Target, a HypC/HybG/HupF family hydrogenase formation chaperone from Mailhella sp.: MCLAVPARISFVDPDGKARIQTGGADASMEISTILLPEPPRVGDFVIVHAGFALRVLDPQEAEESLKIFRQIAELPIDGNGSDAVHG

Starting minibinder, 79 residues: SPSAKFYKGYSKKIVRLLEILAQLFRELEVAEGEEAKEIIKEIKSEVDELKEEIKKEKLSKSDRKYLEENADQMLSAVN

Co-folded model of the target and the binder:
């Protein structure tokens, strides 16, 4: 099973660039939306590959992915207490 | 088609090439072995065609730069 971390759009440039949150903190990265059939909106969740948003998740897909991601992030991590960035 | 009216205002041919590339990248995500190699060859061919179409298209400086940067990024992603 491919574990895809859903990425939330935090900013959209009219020229097609966007930023995504990569770990929930201040971590963000720029991505291209050129491969989406229409521009995303702030708050949309997307699947990202190689710096491209490839698909916008519908709300149910986003909720299920986030649920799975939260379950993994709550697994015990011996001695490591740090925030993990999955970007 | 509705996708040909992508909000960026690119020509129908550029929009079609981007739609093909989007599908190829989605297929590449789940492909293995020889299938992945064939998809990569197709991506390279379609990016080459996109670059040629960008040269023909009457674009603003920012649109041209954006398309060219994304085309180069697509090639980098599969090389």
């Amino acid at each position: 099973m491919c574990l895809a971390v859903p990425a939330r759009i935090s900013f959209v440039d009219p020229d097609g660039k966007a930023r995504i949150q990569t770990g929930g903190a201040d971590a963000s990265m720029e991505i291209s939306t050129i491969l989406l059939p229409e521009p995303p909106r702030v708050g949309d969740f997307v699947i990202v590959h190689a710096g491209f948003a490839l698909r916008v998740l519908d709300p149910q897909e986003a909720e299920e992915s986030l649920k799975i991601f939260r379950q993994i992030a709550e697994l015990p991590i011996d001695g490591n207490g740090s925030d993990a960035v999955h970007g | 088609s509705p996708s040909a009216k992508f909000y960026k205002g690119y020509s129908k041919k550029i929009v079609r090439l981007l739609e093909i590339l989007a599908q190829l990248f989605r297929e590449l995500e789940v492909a293995e072995g020889e299938e992945a190699k064939e998809i990569i060859k197709e991506i390279k061919s379609e990016v080459d065609e996109l670059k040629e179409e960008i040269k023909k298209e009457k674009l603003s400086k920012s649109d041209r730069k954006y398309l060219e940067e994304n085309a180069d990024q697509m090639l980098s992603a599969v090389n």

The site combines the target's I34–P39 loop with nearby strands bearing H49, F52 and L54. In the starting binder, loop residue F6 lies against target L36, P37 and E38. Helix 1 sets L18, A22, F25, R26 and E29 along target I34, L35 and L54, while helix 3 brings Y66, N70, Q73 and M74 to target G16, S32, I34, L35, A50 and F52. All structures and binding effects here are computed, and none is measured. Each design is compared with its parent, the best sequence up to that point.

Against the target, the E29K form is predicted to perform worse than the parent. This helix 1 mutation reverses a charge and moves the side chain from target L54 to I47 and H49. The new contacts apparently do not make up for what the glutamate provides.

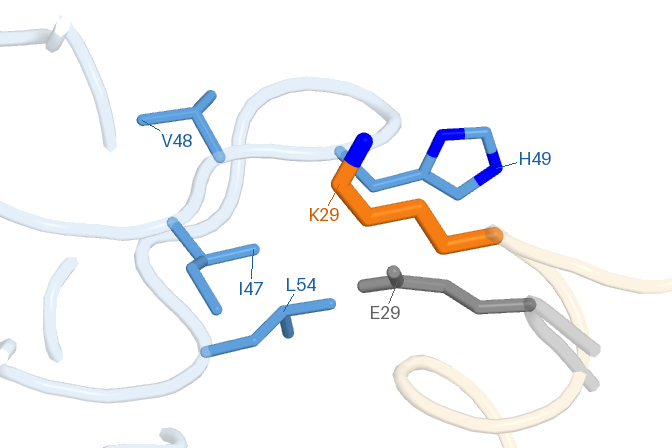
E29K near target I47, V48, H49 and L54, with the old side chain gray, the new one orange and target residues blue. In every panel, a dashed line is a polar contact in that particular model; only those that persist from model to model count as bonds in the text.

The call for Y7W/A22N/E29K is that predicted binding falls sharply. In the parent, loop residue Y7 has no consistent partner, A22 touches target L35, and E29 touches target L54. The variant cannot be placed reliably on the target, so its contacts offer no explanation.

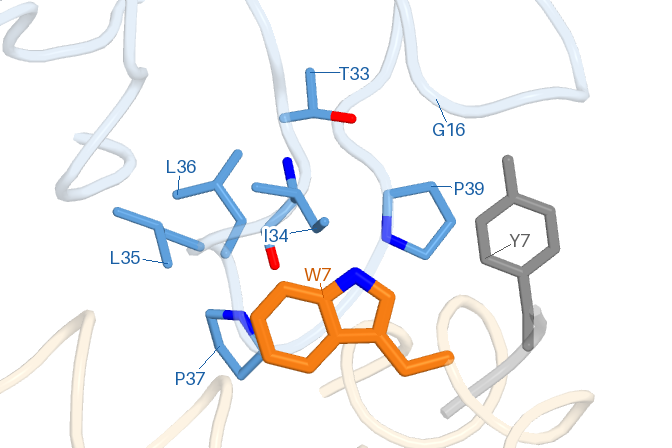
Y7W, overlaid on the parent's pose, near target I34, L35, L36 and P37.

In short, F6E/L18K/F25L likely binds far worse. No dependable arrangement emerges. Charges replace hydrophobic side chains facing target L36, P37 and I34, and leucine replaces the ring over target L35 and L54. Each could weaken nonpolar packing, but their effects cannot be separated.

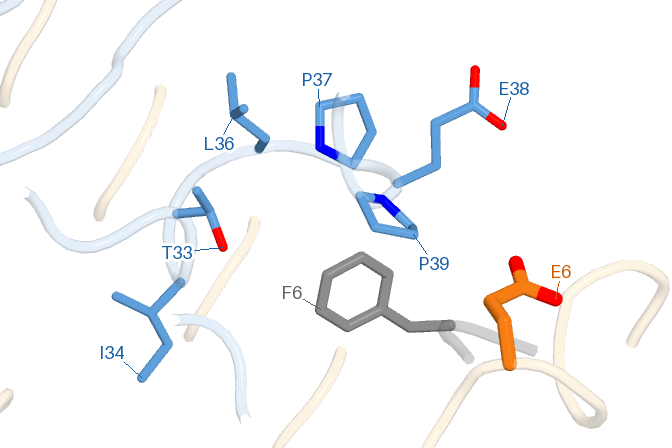
F6E, overlaid on the parent's pose, near target L36, P37 and E38.

If the binder acquires F6A/Y66H/L67A, the complex is expected to be less stable. The binder shifts, and A6 leaves the target's L36–E38 stretch to graze G16. H66 meets target D15, giving up the tyrosine's backbone hydrogen bond to G16 and its packing with I34, while A67 loses a faint I34 contact. Reduced coverage of the target loop is a plausible cause.

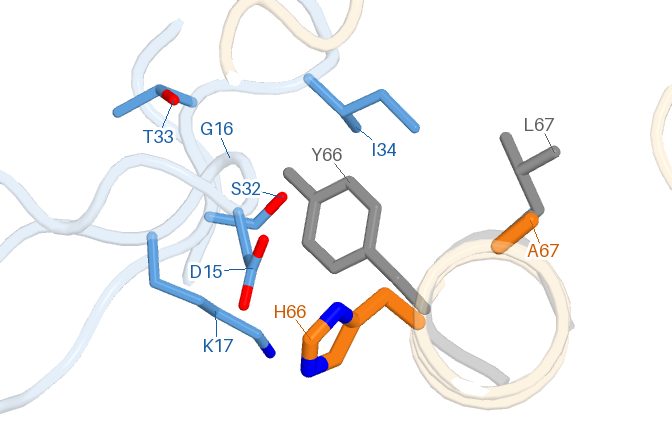
Y66H and L67A near target D15, G16 and I34.

Against the target, the F6S/Y7W/E29K variant is predicted to perform better, and it becomes the parent. The binder repositions, with S6 only brushing target P37–P39. W7 now lies along target L35, L36 and P37, hydrogen-bonds to the backbone of I34 and L36, and pairs its own backbone with that of P37. K29 reaches target I47, H49 and the V48 backbone. Binder A4 also gains target P39, and binder K5 gains D15 and G16. Since E29K alone is unfavorable, the two loop mutations appear to make the difference, perhaps because serine leaves room for an indole that offers both a broad nonpolar face and a hydrogen-bond donor.

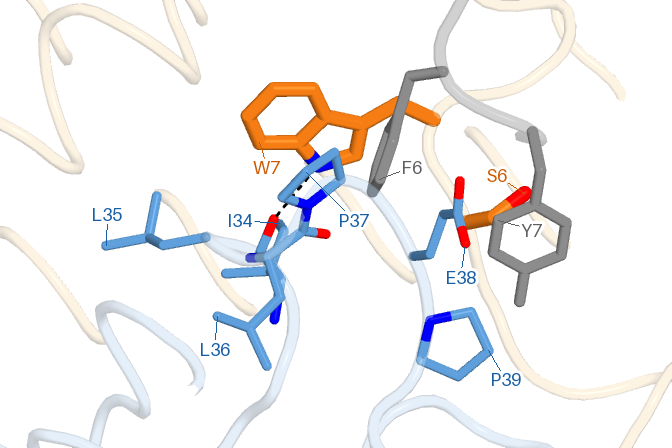
Y7W and F6S beside target I34–P39, with the old binder overlaid on the new pose.

The R26V form is predicted to perform on a par with the parent, which is retained. Valine keeps the helix 1 contact with target L54 but cannot hydrogen-bond to its backbone. That bond seems dispensable here.

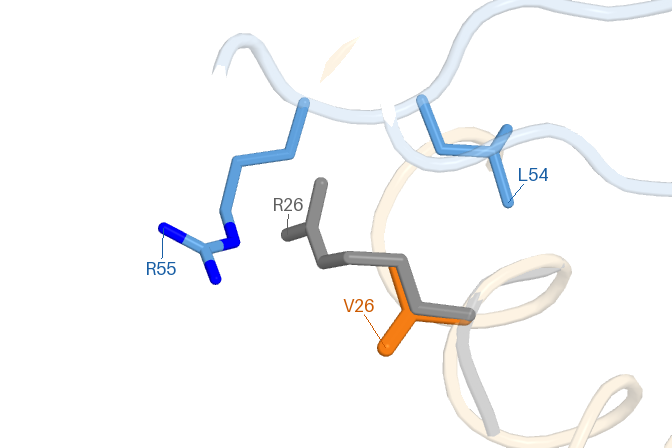
R26V near target L54 and R55.

For S3H, the call is that predicted binding stays flat. Serine and histidine both just skim target P14 from the binder's N-terminal loop, so the larger side chain adds little.

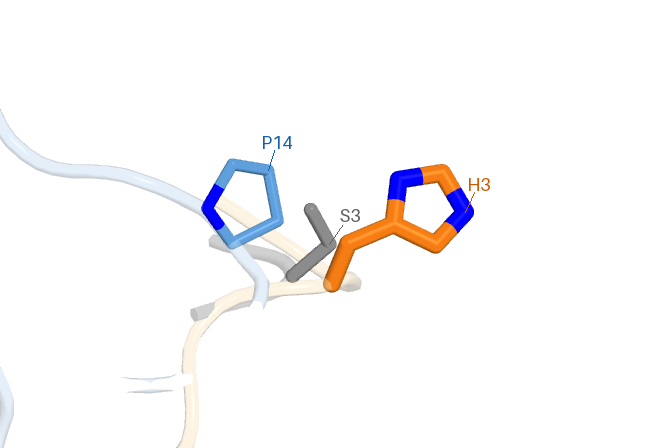
S3H near target P14.

The short version for K5L/F25L/L67P is likely much worse binding. The variant finds no trustworthy position. The mutations replace the lysine beside target D15 and G16, remove the ring spanning target L35, A50, F52 and L54, and put a proline in helix 3. Lost packing or a distorted helix could each be responsible.

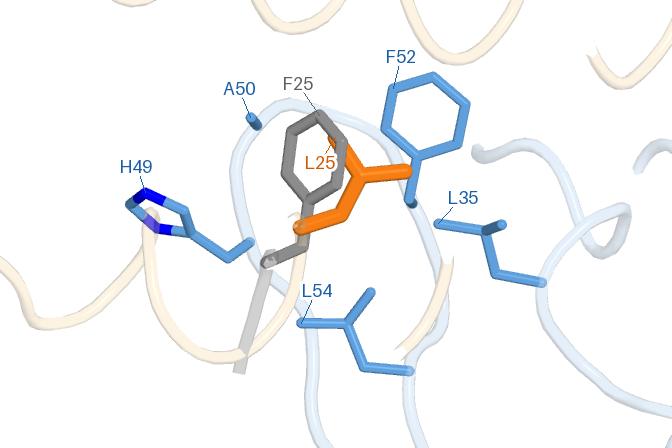
F25L, overlaid on the parent's pose, near target L35, A50, F52 and L54.

Assuming the binder acquires K29A, the complex should be about as stable as before. Alanine still touches target H49 but loses I47 and the hydrogen bond to the V48 backbone. The lysine's reach and charge therefore seem to contribute little, although it stays in the parent.

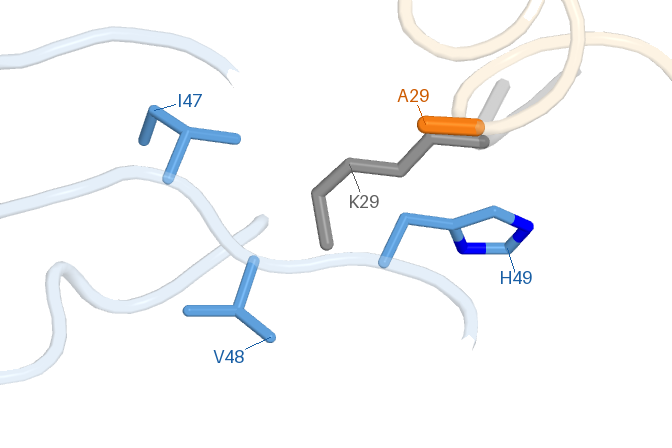
K29A near target I47, V48 and H49.

The S6G/A22Q/L28Q variant is predicted to match the parent and is not carried forward. G6, like serine, only grazes the target loop. In helix 1, Q22 adds a hydrogen bond to the target L35 backbone and Q28 adds one to H49, both keeping their packing. However, binder K29 loses its bond to target V48, and binder R26 approaches the similarly charged target R55. The gains and losses may cancel.

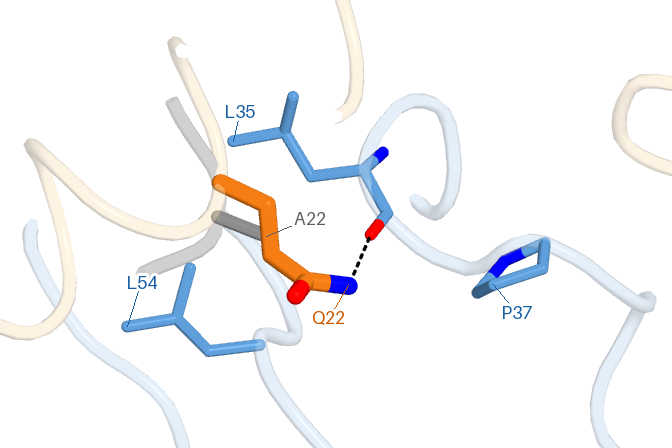
A22Q near target L35, P37 and L54.

Against the target, the A22N form is predicted to outperform the parent, and replaces it. Where alanine simply rests against target L35, asparagine hydrogen-bonds to the backbones of both L35 and L54. Its short amide seems well sized to link the loop and strand. The gain comes even though binder R26 loses its own bond to L54 and sits near the positive target R55. This sequence differs from the unfavorable Y7W/A22N/E29K design only by F6S, so the serine matters in this background.

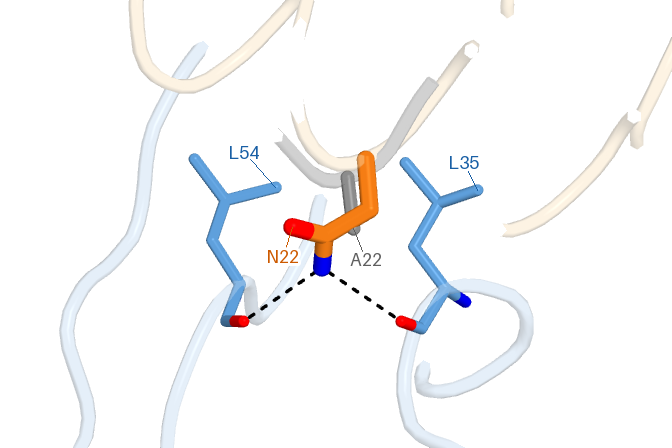
A22N near target L35 and L54.

The call for K29M/N70W/Q73G is a steep drop in predicted binding. No convincing complex forms. Besides altering the contact with target I47 and H49, the mutations remove the helix 3 amides that hydrogen-bond to target S32 and, in this parent, K17. Given the earlier tolerance of K29A, the helix 3 changes are the likelier cause.

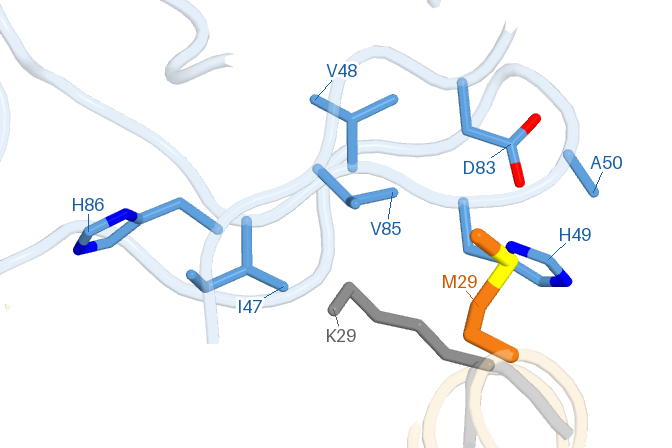
K29M, overlaid on the parent's pose, near target I47, V48 and H49.

In brief, S6W likely binds far worse. Serine sits lightly beside target P37–P39, whereas tryptophan finds no lasting contact. The binder moves, and its A4 and K5 lose their hold on target P39, D15 and G16. A bulky ring at position 6 appears incompatible with the loop arrangement built around W7.

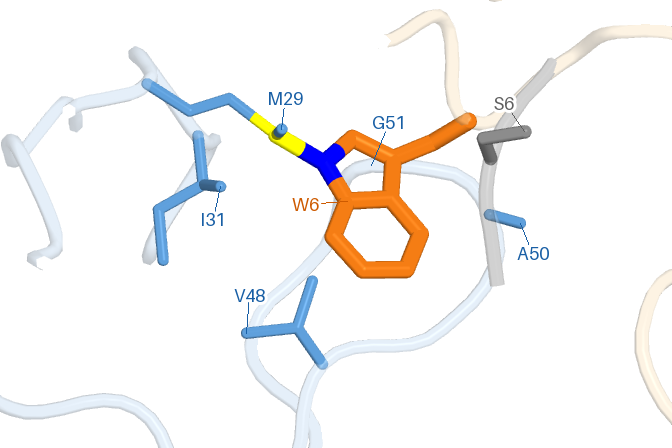
S6W near target M29, I31, V48, A50 and G51, with the old binder overlaid on the new pose.

If the binder takes on L18I/K29S/Q73N, the complex is expected to be much less stable. Its geometry is too uncertain to interpret. Isoleucine changes the branching against target I34, serine shortens the reach toward target I47, and asparagine may be too short for target K17 and F52. None is tested alone.

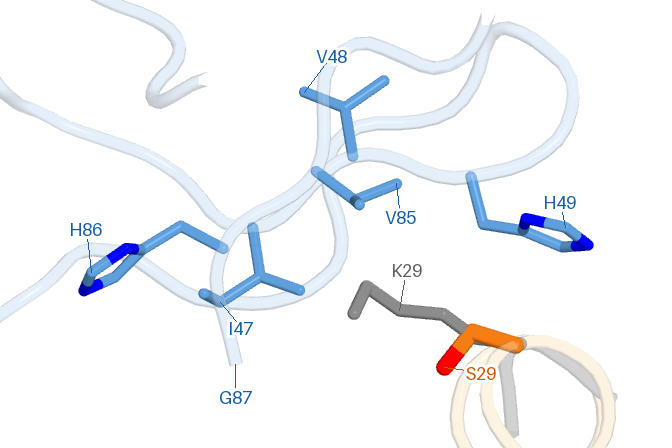
K29S, overlaid on the parent's pose, near target I47, V48 and H49.

The S6H/L21K/N22W variant is predicted to perform far worse than the parent. It has no well-defined placement. The mutations put a ring at position 6, add a charge near the hydrophobic target L35, and replace the amide bridging target L35 and L54 with a large indole. Crowding and lost hydrogen bonds are both possible.

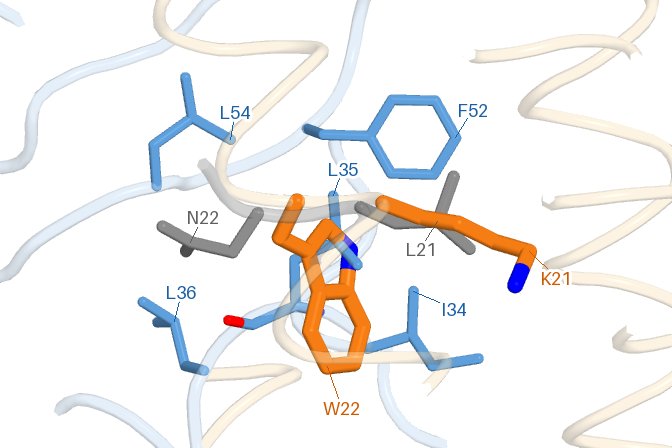
N22W and L21K, overlaid on the parent's pose, near target I34, L35, F52 and L54.

Against the target, the A4V/L67I/Q73F form is predicted to fall well below the parent. Again, the binder cannot be located with confidence. V4 adds bulk beside target P39, and I67 alters a marginal contact with target I34. F73 might suit target F52 but cannot keep the hydrogen bond to K17. The individual contributions are unresolved.

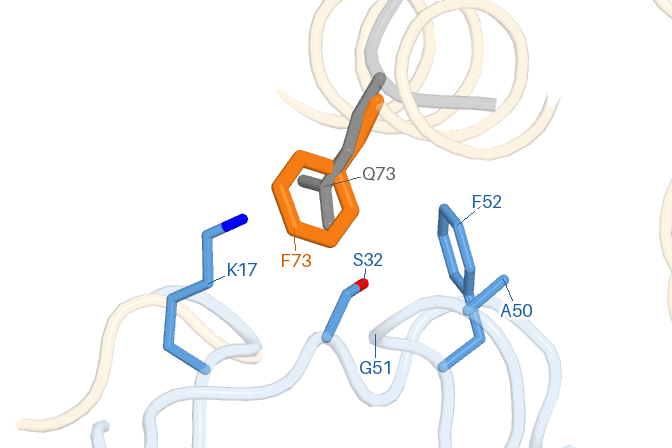
Q73F, overlaid on the parent's pose, near target K17, S32 and F52.

For S6L/N22M/K29Q, the call is that predicted binding is down. L6 presses against target E38 and P39, while binder A4 loses P39. M22 exchanges the backbone hydrogen bonds for packing with target L35 and P37. Q29 keeps only target H49, which binder L28 no longer touches. Binder R26 regains its bond to target L54 and packs against R55, but this and the added nonpolar contact apparently fail to cover the losses.

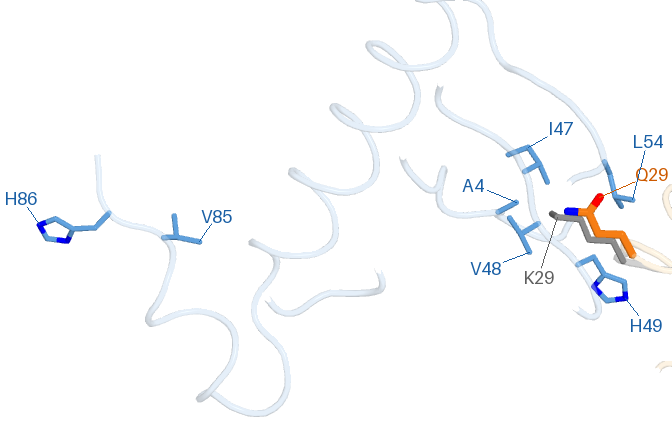
K29Q near target I47, V48, H49 and L54.

The short version for Q73W is likely far worse binding. Glutamine hydrogen-bonds to target K17 and lies against F52, but tryptophan does neither and turns to L54. Neighboring binder M74 also loses target I34. This single mutation suggests that the position needs glutamine's reach and polar tip more than a large hydrophobic surface.

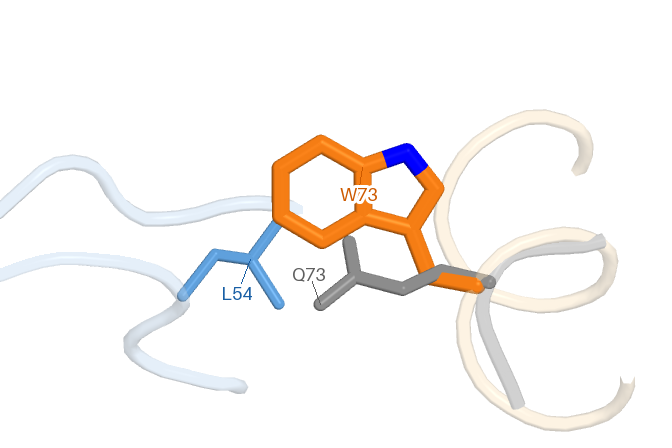
Q73W near target L54, with the old binder overlaid on the new pose.

Assuming the binder acquires N22Y, the complex is predicted to be far less stable. Tyrosine still touches target L35 and L54 but no longer hydrogen-bonds to their backbones. The binder shifts, separating its F25 from target L54 and its L28 from target H49. The ring probably exceeds the space available and displaces helix 1.

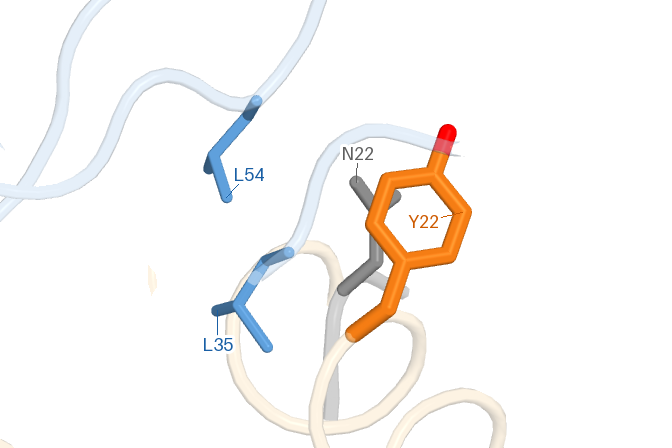
N22Y near target L35 and L54.

The best design carries F6S/Y7W/A22N/E29K and is predicted to bind far better than the starting sequence, with a confidently modelled interface.

Final sequence: SPSAKSWKGYSKKIVRLLEILNQLFRELKVAEGEEAKEIIKEIKSEVDELKEEIKKEKLSKSDRKYLEENADQMLSAVN

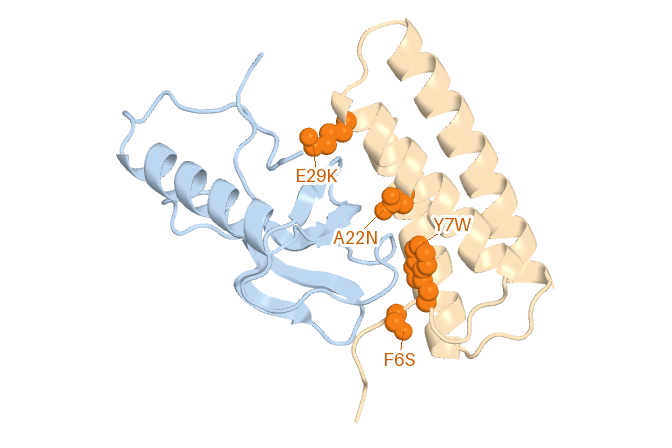
The final complex, with the target pale blue, the binder pale orange and the side chains that differ from the start as orange spheres.

Against this target, the predictions favor a binder that covers the hydrophobic I34–P37 loop while hydrogen-bonding to its exposed backbone. Tryptophan at binder position 7 does both, provided its neighbor at position 6 is small, such as serine or possibly glycine. At position 22 they favor a compact amide, with asparagine linking the backbones of target L35 and L54. At position 73 they favor glutamine, which reaches target K17 while resting against F52.

Binder L18, F25 and M74 supply nonpolar contact across target I34, L35, F52 and L54, while Y66 and N70 add hydrogen bonds to the target I34 backbone and S32. Keeping them is consistent with the predictions, although none is mutated alone. Positions 3, 26 and 29 look more permissive, accepting histidine, valine and alanine respectively once the S6/W7 loop is in place. The clearest thing to avoid is a large aromatic side chain at position 6, 22 or 73, each of which sharply lowers predicted binding in the optimized background.